Design review: a minibinder for a Tardiphaga DUF1488 protein

A lysine on a β-strand stands out at this site, with its positive charge right beside backbone groups that another strand can pair with. It belongs to the target, a DUF1488 domain-containing protein from an unclassified Tardiphaga, and the sequence shown may be just one domain. The binder has 92 residues. All structures and binding effects here are computed, not measured, and may be mistaken.

Target: MWKWTIKFDKAFEIPTYRVKANGLIVGTIRKLGTEWSWEVAFPGQTMPDECRGTRPTRDECQEAIRETVQALTKGMSRDEAIGMIVSGIYLT

Starting binder: NNEEVIIVVPLDEGADEKTAKKIISEAMEYADEGENVEITVYLKTPDKEKAEKFFNYLIDEATKRAKKGQSVEYEKEFFKDAGVLTITIKNN

Predicted starting complex, target first:
Amino acid sequence: MWKWTIKFDKAFEIPTYRVKANGLIVGTIRKLGTEWSWEVAFPGQTMPDECRGTRPTRDECQEAIRETVQALTKGMSRDEAIGMIVSGIYLT
Amino acid sequence: NNEEVIIVVPLDEGADEKTAKKIISEAMEYADEGENVEITVYLKTPDKEKAEKFFNYLIDEATKRAKKGQSVEYEKEFFKDAGVLTITIKNN
Repeated sequence: MWKWTIKFDKAFEIPTYRVKANGLIVGTIRKLGTEWSWEVAFPGQTMPDECRGTRPTRDECQEAIRETVQALTKGMSRDEAIGMIVSGIYLT
Repeated sequence: NNEEVIIVVPLDEGADEKTAKKIISEAMEYADEGENVEITVYLKTPDKEKAEKFFNYLIDEATKRAKKGQSVEYEKEFFKDAGVLTITIKNN
């Protein structure tokens, strides 16, 4: 089971939040006017279009990120999933 | 609170002491301006001993550079093919 947290990233002018799974940064949420964008982005990797979108609320963006990470890691052991997140070899 | 400048650094086995000093120097530029800073370093290596030596160097550099009123906290975690270090620098 993944432990999910969210942190505000002050480095950006647009309100930006980092989403963590077990302390690993796996996604980003940004406020775009009245909507929120979400993205699953593993560090140093380019992600396919299915790993991003928009939702009306920040909470819905968190859900989208969680569902996407869970889909990407389906059937993997925890060690395999973490290896994919930090290495990026399996997502190109 | 959860308001921090967040720096994400994916590294491979070639990371060295010069890289560590550069990472900490960049983080301290934000911290010296009064920001709270979180540094997350992902080191792609199966070699836990090498990863821990590098992380300890990073922690030591951050601790040496911290000024009065700044605190440094860290968390290390090691996986089969990677290590993850989070350093948090707070202004009190």

That lysine is Lys7, part of a basic patch with target Lys10, Arg18 and Lys20. Target Leu24, Ile25, Pro43, Ile82 and Val86 form a nonpolar surface. Below, edited residues are always the binder's, and the partners they touch are the target's. Each variant is compared with the parent, the best design so far.

1. Glu35Ala + Glu38Arg. Glu35 forms a salt bridge with target Lys10, and Glu38 with Lys7 and Lys20. The calculation disfavors the variant, and the parent stays. No reliable binding pose emerges, probably because two acids are removed and a positive charge now faces the lysines.

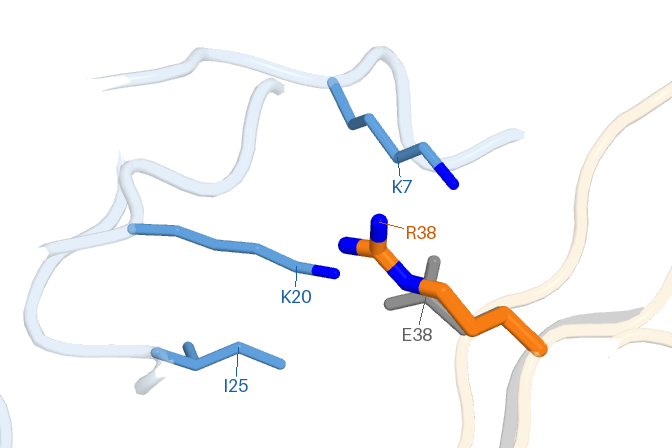
Glu38Arg laid onto the parent's pose near target Lys7, Lys20 and Ile25, with the old side chain gray, the new one orange and target residues blue. In every panel, a dashed line is a polar contact in that particular model; the text goes by what most predictions agree on, which may be fewer bonds.

2. Asp81Thr. The loop residue Asp81 has no consistent partner on the target. The score is essentially unchanged, so the edit is not kept. Thr81 hydrogen-bonds to target Ser87, which seems to add little by itself.

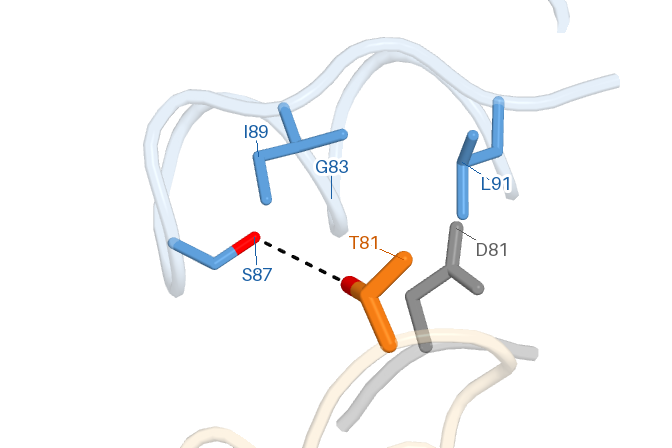
Asp81Thr with target Gly83, Ser87, Ile89 and Leu91.

3. Glu35Tyr + Tyr42Asp. Glu35 pairs with target Lys10, while Tyr42, on the second strand, rests on Pro43 and Val86 and hydrogen-bonds to the Ile25 backbone. This variant is inferior by the score and is dropped. Its placement is uncertain. Losing a salt bridge could be responsible, as could swapping a ring for an acid on a nonpolar surface.

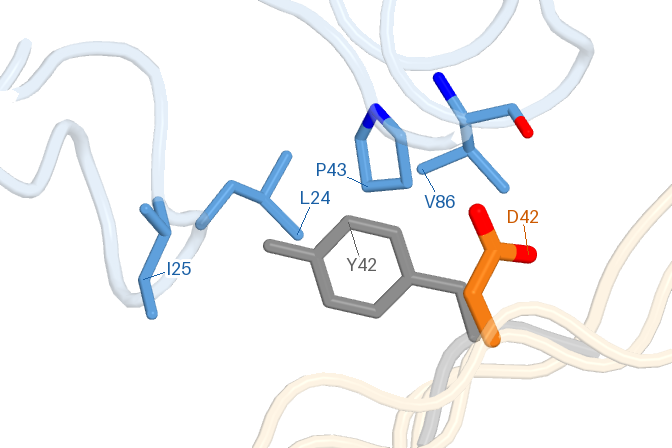
Tyr42Asp with target Leu24, Ile25, Pro43 and Val86.

4. Phe79Tyr + Asp81Thr. Phe79, on the third strand, lies against target Ile82, and Asp81 has no regular contact. The calculation favors the pair, which becomes the parent. Tyr79 stays on Ile82, Thr81 reaches Ser87 and Ile89, and binder Val8 leaves target Pro43. Since Asp81Thr alone is neutral, the gain likely needs Tyr79, though the contacts show no role for its hydroxyl.

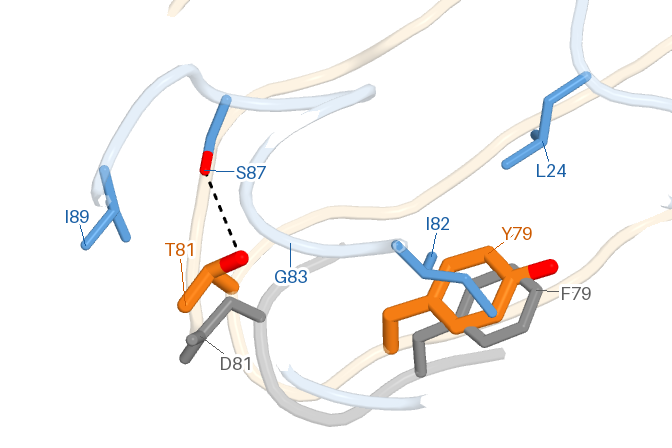
Phe79Tyr and Asp81Thr with target Leu24, Ile82, Gly83, Ser87 and Ile89.

5. Glu4Arg + Val8Ala. On the first strand, Glu4 makes a salt bridge with target Lys7 and a backbone hydrogen bond with Lys10; Val8 only grazes Ile25 and Pro43. The score is about level, and the parent is retained. The pose shifts, with Arg4 on target Ala11 and Ala8 out of contact. Binder Glu3 takes over both of Glu4's bonds, perhaps offsetting their loss.

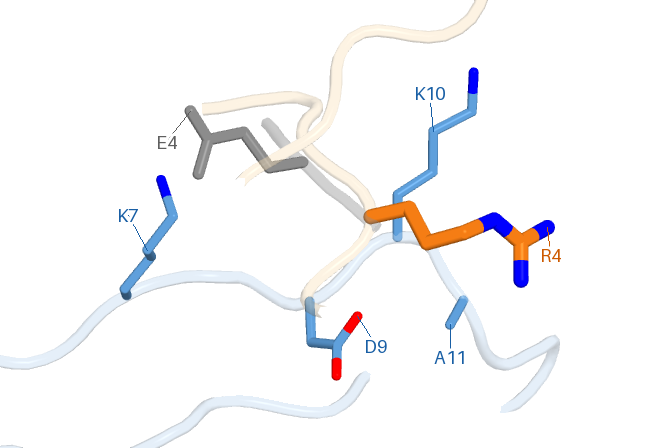
Glu4Arg with target Lys7, Asp9, Lys10 and Ala11.

6. Glu4Arg + Ile6His + Tyr42Phe. Glu4 pairs with target Lys7, Ile6 nestles against Lys7, Asp9 and Arg18, and Tyr42 bonds to the Ile25 backbone. The variant is strongly disfavored by the calculation and discarded. It has no dependable pose. Arg4 is tolerated in variant 5, so suspicion falls on the polar ring at 6 or the missing hydroxyl at 42.

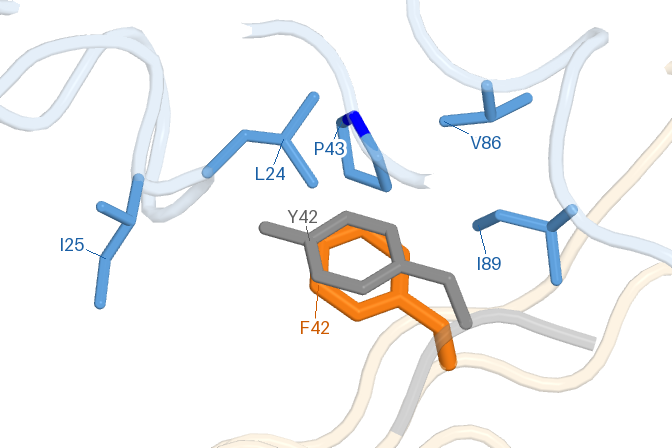
Tyr42Phe with target Leu24, Ile25, Pro43, Val86 and Ile89.

7. Glu4Ala. Glu4 meets target Lys7 through its side chain and Lys10 through its backbone. Alanine is superior by the score and is carried forward. The salt bridge goes, but Ala4 makes backbone hydrogen bonds with both Phe8 and Lys10, and binder Asn2 adds one with target Phe8. A small side chain apparently lets the strands pair more fully, which outweighs the lost charge pair.

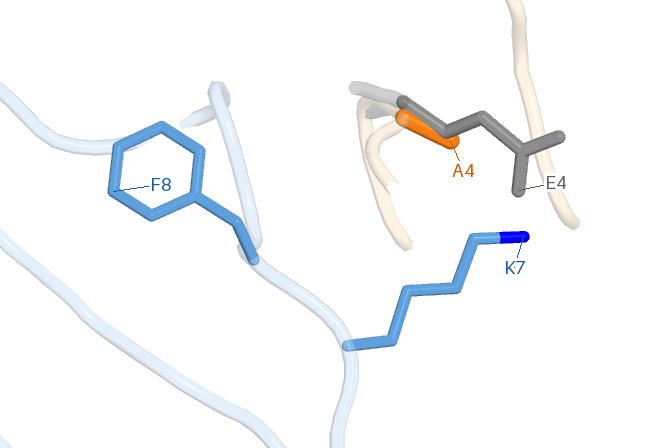
Glu4Ala with target Lys7 and Phe8.

8. Asn1Asp + Lys44Val. The terminal Asn1 brushes target Lys7, and Lys44, on the second strand, leans on Ser87. Favored by the calculation, this variant becomes the parent. Asp1 has no lasting contact and Val44 keeps Ser87, while binder Val8 gains target Ile25 and binder Lys80 bonds to target Asp79. Valine suits strands, and both edits make the binder more negative opposite a basic site; either effect might help.

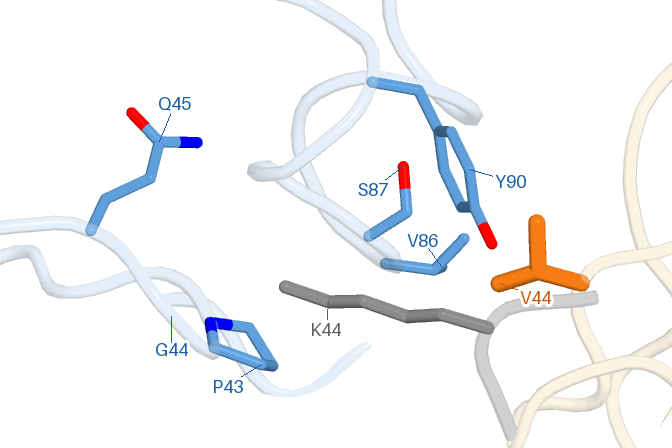
Lys44Val with target Pro43, Gly44, Gln45, Val86, Ser87 and Tyr90.

9. Thr40Asn + Phe54Leu + Glu75Lys. Thr40, on the second strand, skims target Gly23 and Ile25; helical Phe54 and third-strand Glu75 have no steady partners. By the score the trio is superior, and all three are kept. Asn40 settles on Ile25 and binder Ala82 on target Val86, though binder Lys80 loses its backbone bond to target Asp79. Leu54 and Lys75 remain off the interface, and no single edit can be credited.

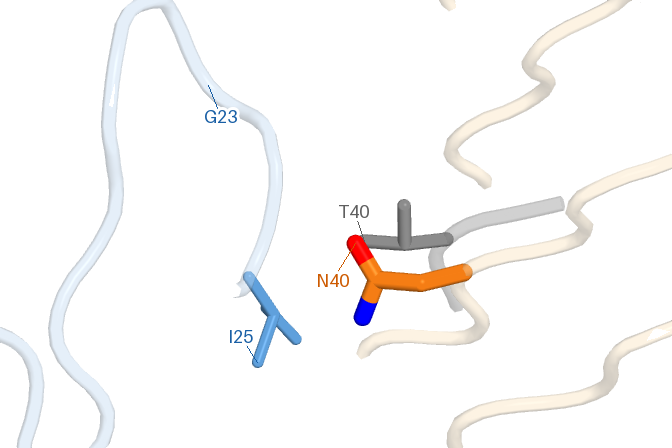
Thr40Asn with target Gly23 and Ile25.

10. Lys80Ser + Thr88Asn. In this parent the loop residue Lys80 forms a salt bridge with target Asp79, while Thr88, on the fourth strand, makes no regular contact. The calculation favors the variant, making it the new parent. Ser80 hydrogen-bonds to Asp79 through both backbone and side chain, Asn88 just reaches Lys7, and binder Val44 gains target Val86. A short polar residue may draw the loop closer, although the edits are not separated.

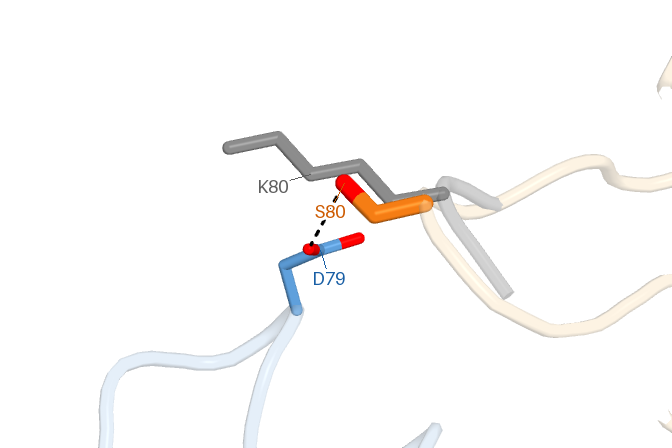
Lys80Ser with target Asp79.

11. Pro10Val + Glu29Val. Pro10, on the first strand, sits against target Pro43 and Gly44, and helical Glu29 is off the interface. The result is inferior by the score, so the parent stands. Val10 touches only Pro43, Val29 touches no target residue, and binder Val44 loses target Val86. Proline's compact ring may fit this loop better, or valine may weaken the binder's helix.

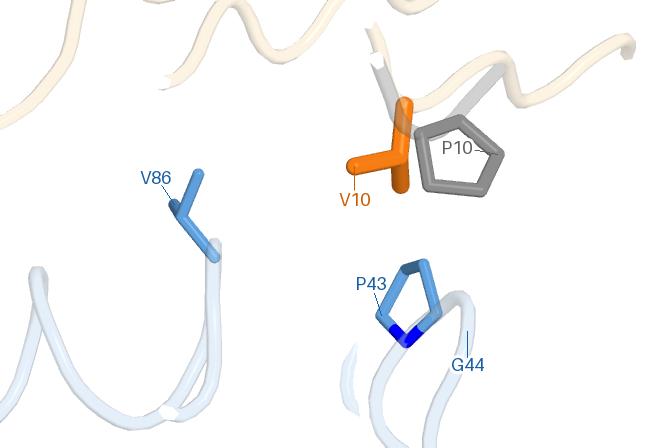
Pro10Val with target Pro43, Gly44 and Val86.

12. Ala4Lys + Ser80Lys. Ala4 pairs with the backbone of target Phe8 and Lys10, and Ser80 bonds to Asp79. The calculation heavily disfavors these edits, and neither is kept. Lys4 puts a like charge near Lys7, both backbone bonds to Phe8 vanish, and Lys80 touches Asp79 without hydrogen bonding. Both ends of the interface appear to loosen.

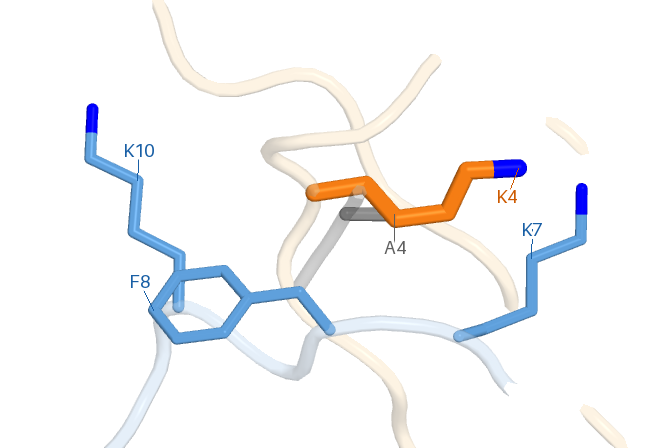
Ala4Lys with target Lys7, Phe8 and Lys10.

13. Glu3Arg + Val5Lys. Glu3, just before the first strand, lies on target Phe8 and Lys10, and Val5 also touches Lys10. Far inferior by the score, the variant is set aside. The new residues keep those contacts and Lys5 adds Ala11, but binder Asn2 loses its backbone bond to target Phe8. Added positive charge beside Lys10 is a plausible cause.

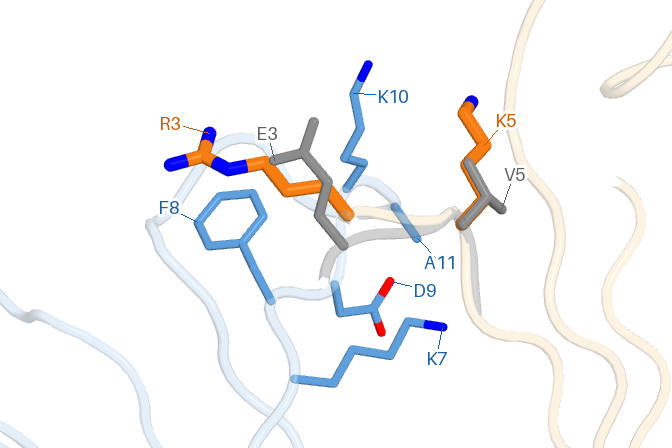
Glu3Arg and Val5Lys with target Lys7, Phe8, Asp9, Lys10 and Ala11.

14. Ala4Ser + Glu38Trp + Leu43Tyr. Ala4 pairs with the target strand, Glu38 bridges Lys7 and Lys20, and Leu43 scarcely meets Val86. The variant is sharply disfavored by the calculation and goes no further. Ser4 bonds to Lys7 but loses Phe8, Trp38 covers Lys7, Lys20 and Ile25, and Tyr43 is out of contact. The extra packing seemingly cannot replace the salt bridges and strand pairing.

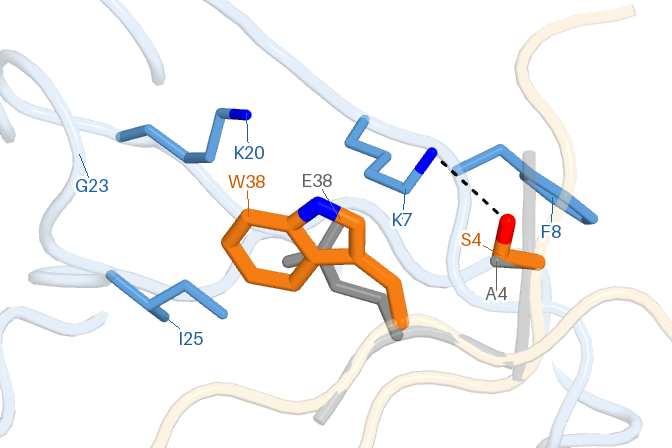
Ala4Ser and Glu38Trp with target Lys7, Phe8, Lys20, Gly23 and Ile25.

15. Val5Trp + Ile6Arg. Val5 touches target Lys10, while Ile6 contacts Lys7, Asp9 and Arg18 and bonds to Asp9 through its backbone. The score rates the pair greatly inferior, and the parent remains. No trustworthy pose is found. Arginine would face Lys7 and Arg18, and tryptophan may crowd the paired strands.

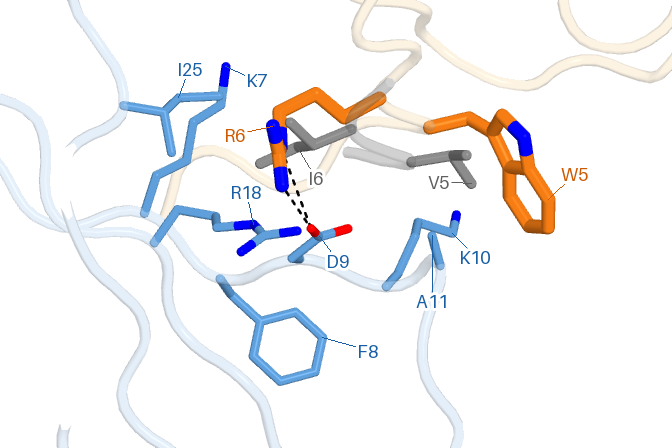
Val5Trp and Ile6Arg with target Lys7, Phe8, Asp9, Lys10, Ala11, Arg18 and Ile25.

16. Ala4Lys + Asn40Ile. Ala4 bonds to the backbone of target Phe8 and Lys10, and Asn40 rests on Ile25. The calculation disfavors this variant by a wide margin, and it is not adopted. Ile40 keeps Ile25, but the backbone bonds to Phe8 disappear and binder Ile6 leaves target Lys7. The same losses occur in variant 12, which points toward the shared Lys4.

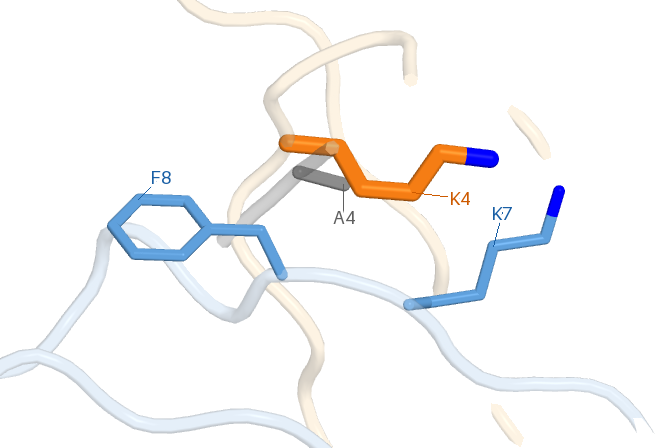
Ala4Lys with target Lys7 and Phe8.

The best design overall is variant 10, far superior to the start by the score and with a confidently predicted interface. It carries Asn1Asp + Glu4Ala + Thr40Asn + Lys44Val + Phe54Leu + Glu75Lys + Phe79Tyr + Lys80Ser + Asp81Thr + Thr88Asn.

Final binder: DNEAVIIVVPLDEGADEKTAKKIISEAMEYADEGENVEINVYLVTPDKEKAEKLFNYLIDEATKRAKKGQSVEYKKEFYSTAGVLTINIKNN

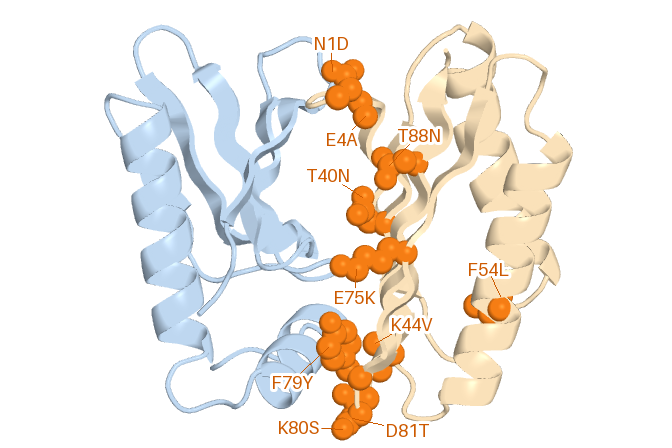
The whole final complex, with the target pale blue, the binder pale orange and side chains that differ from the start as orange spheres.

The predictions favor a binder whose positions 2, 4 and 6 pair through the backbone with target Phe8, Asp9 and Lys10. Position 4 does best with alanine, the clearest single-edit result, and branched nonpolar residues suit 5 and 6. Binder Glu35 and Glu38 supply acids for target Lys10, Lys7 and Lys20.

On the nonpolar surface, the favored arrangement places binder Tyr42 on target Leu24, Pro43 and Val86, with a hydrogen bond to the Ile25 backbone. Around it, binder Pro10, Asn40, Val44 and Tyr79 meet target Gly44, Ile25, Val86 and Ile82, respectively, and binder Ser80 offers a short polar side chain to target Asp79. Most of these preferences are inferred from combined edits. The predictions argue against adding positive charge or bulk at binder positions 3 to 6, removing the acids at 35 and 38, or replacing Tyr42.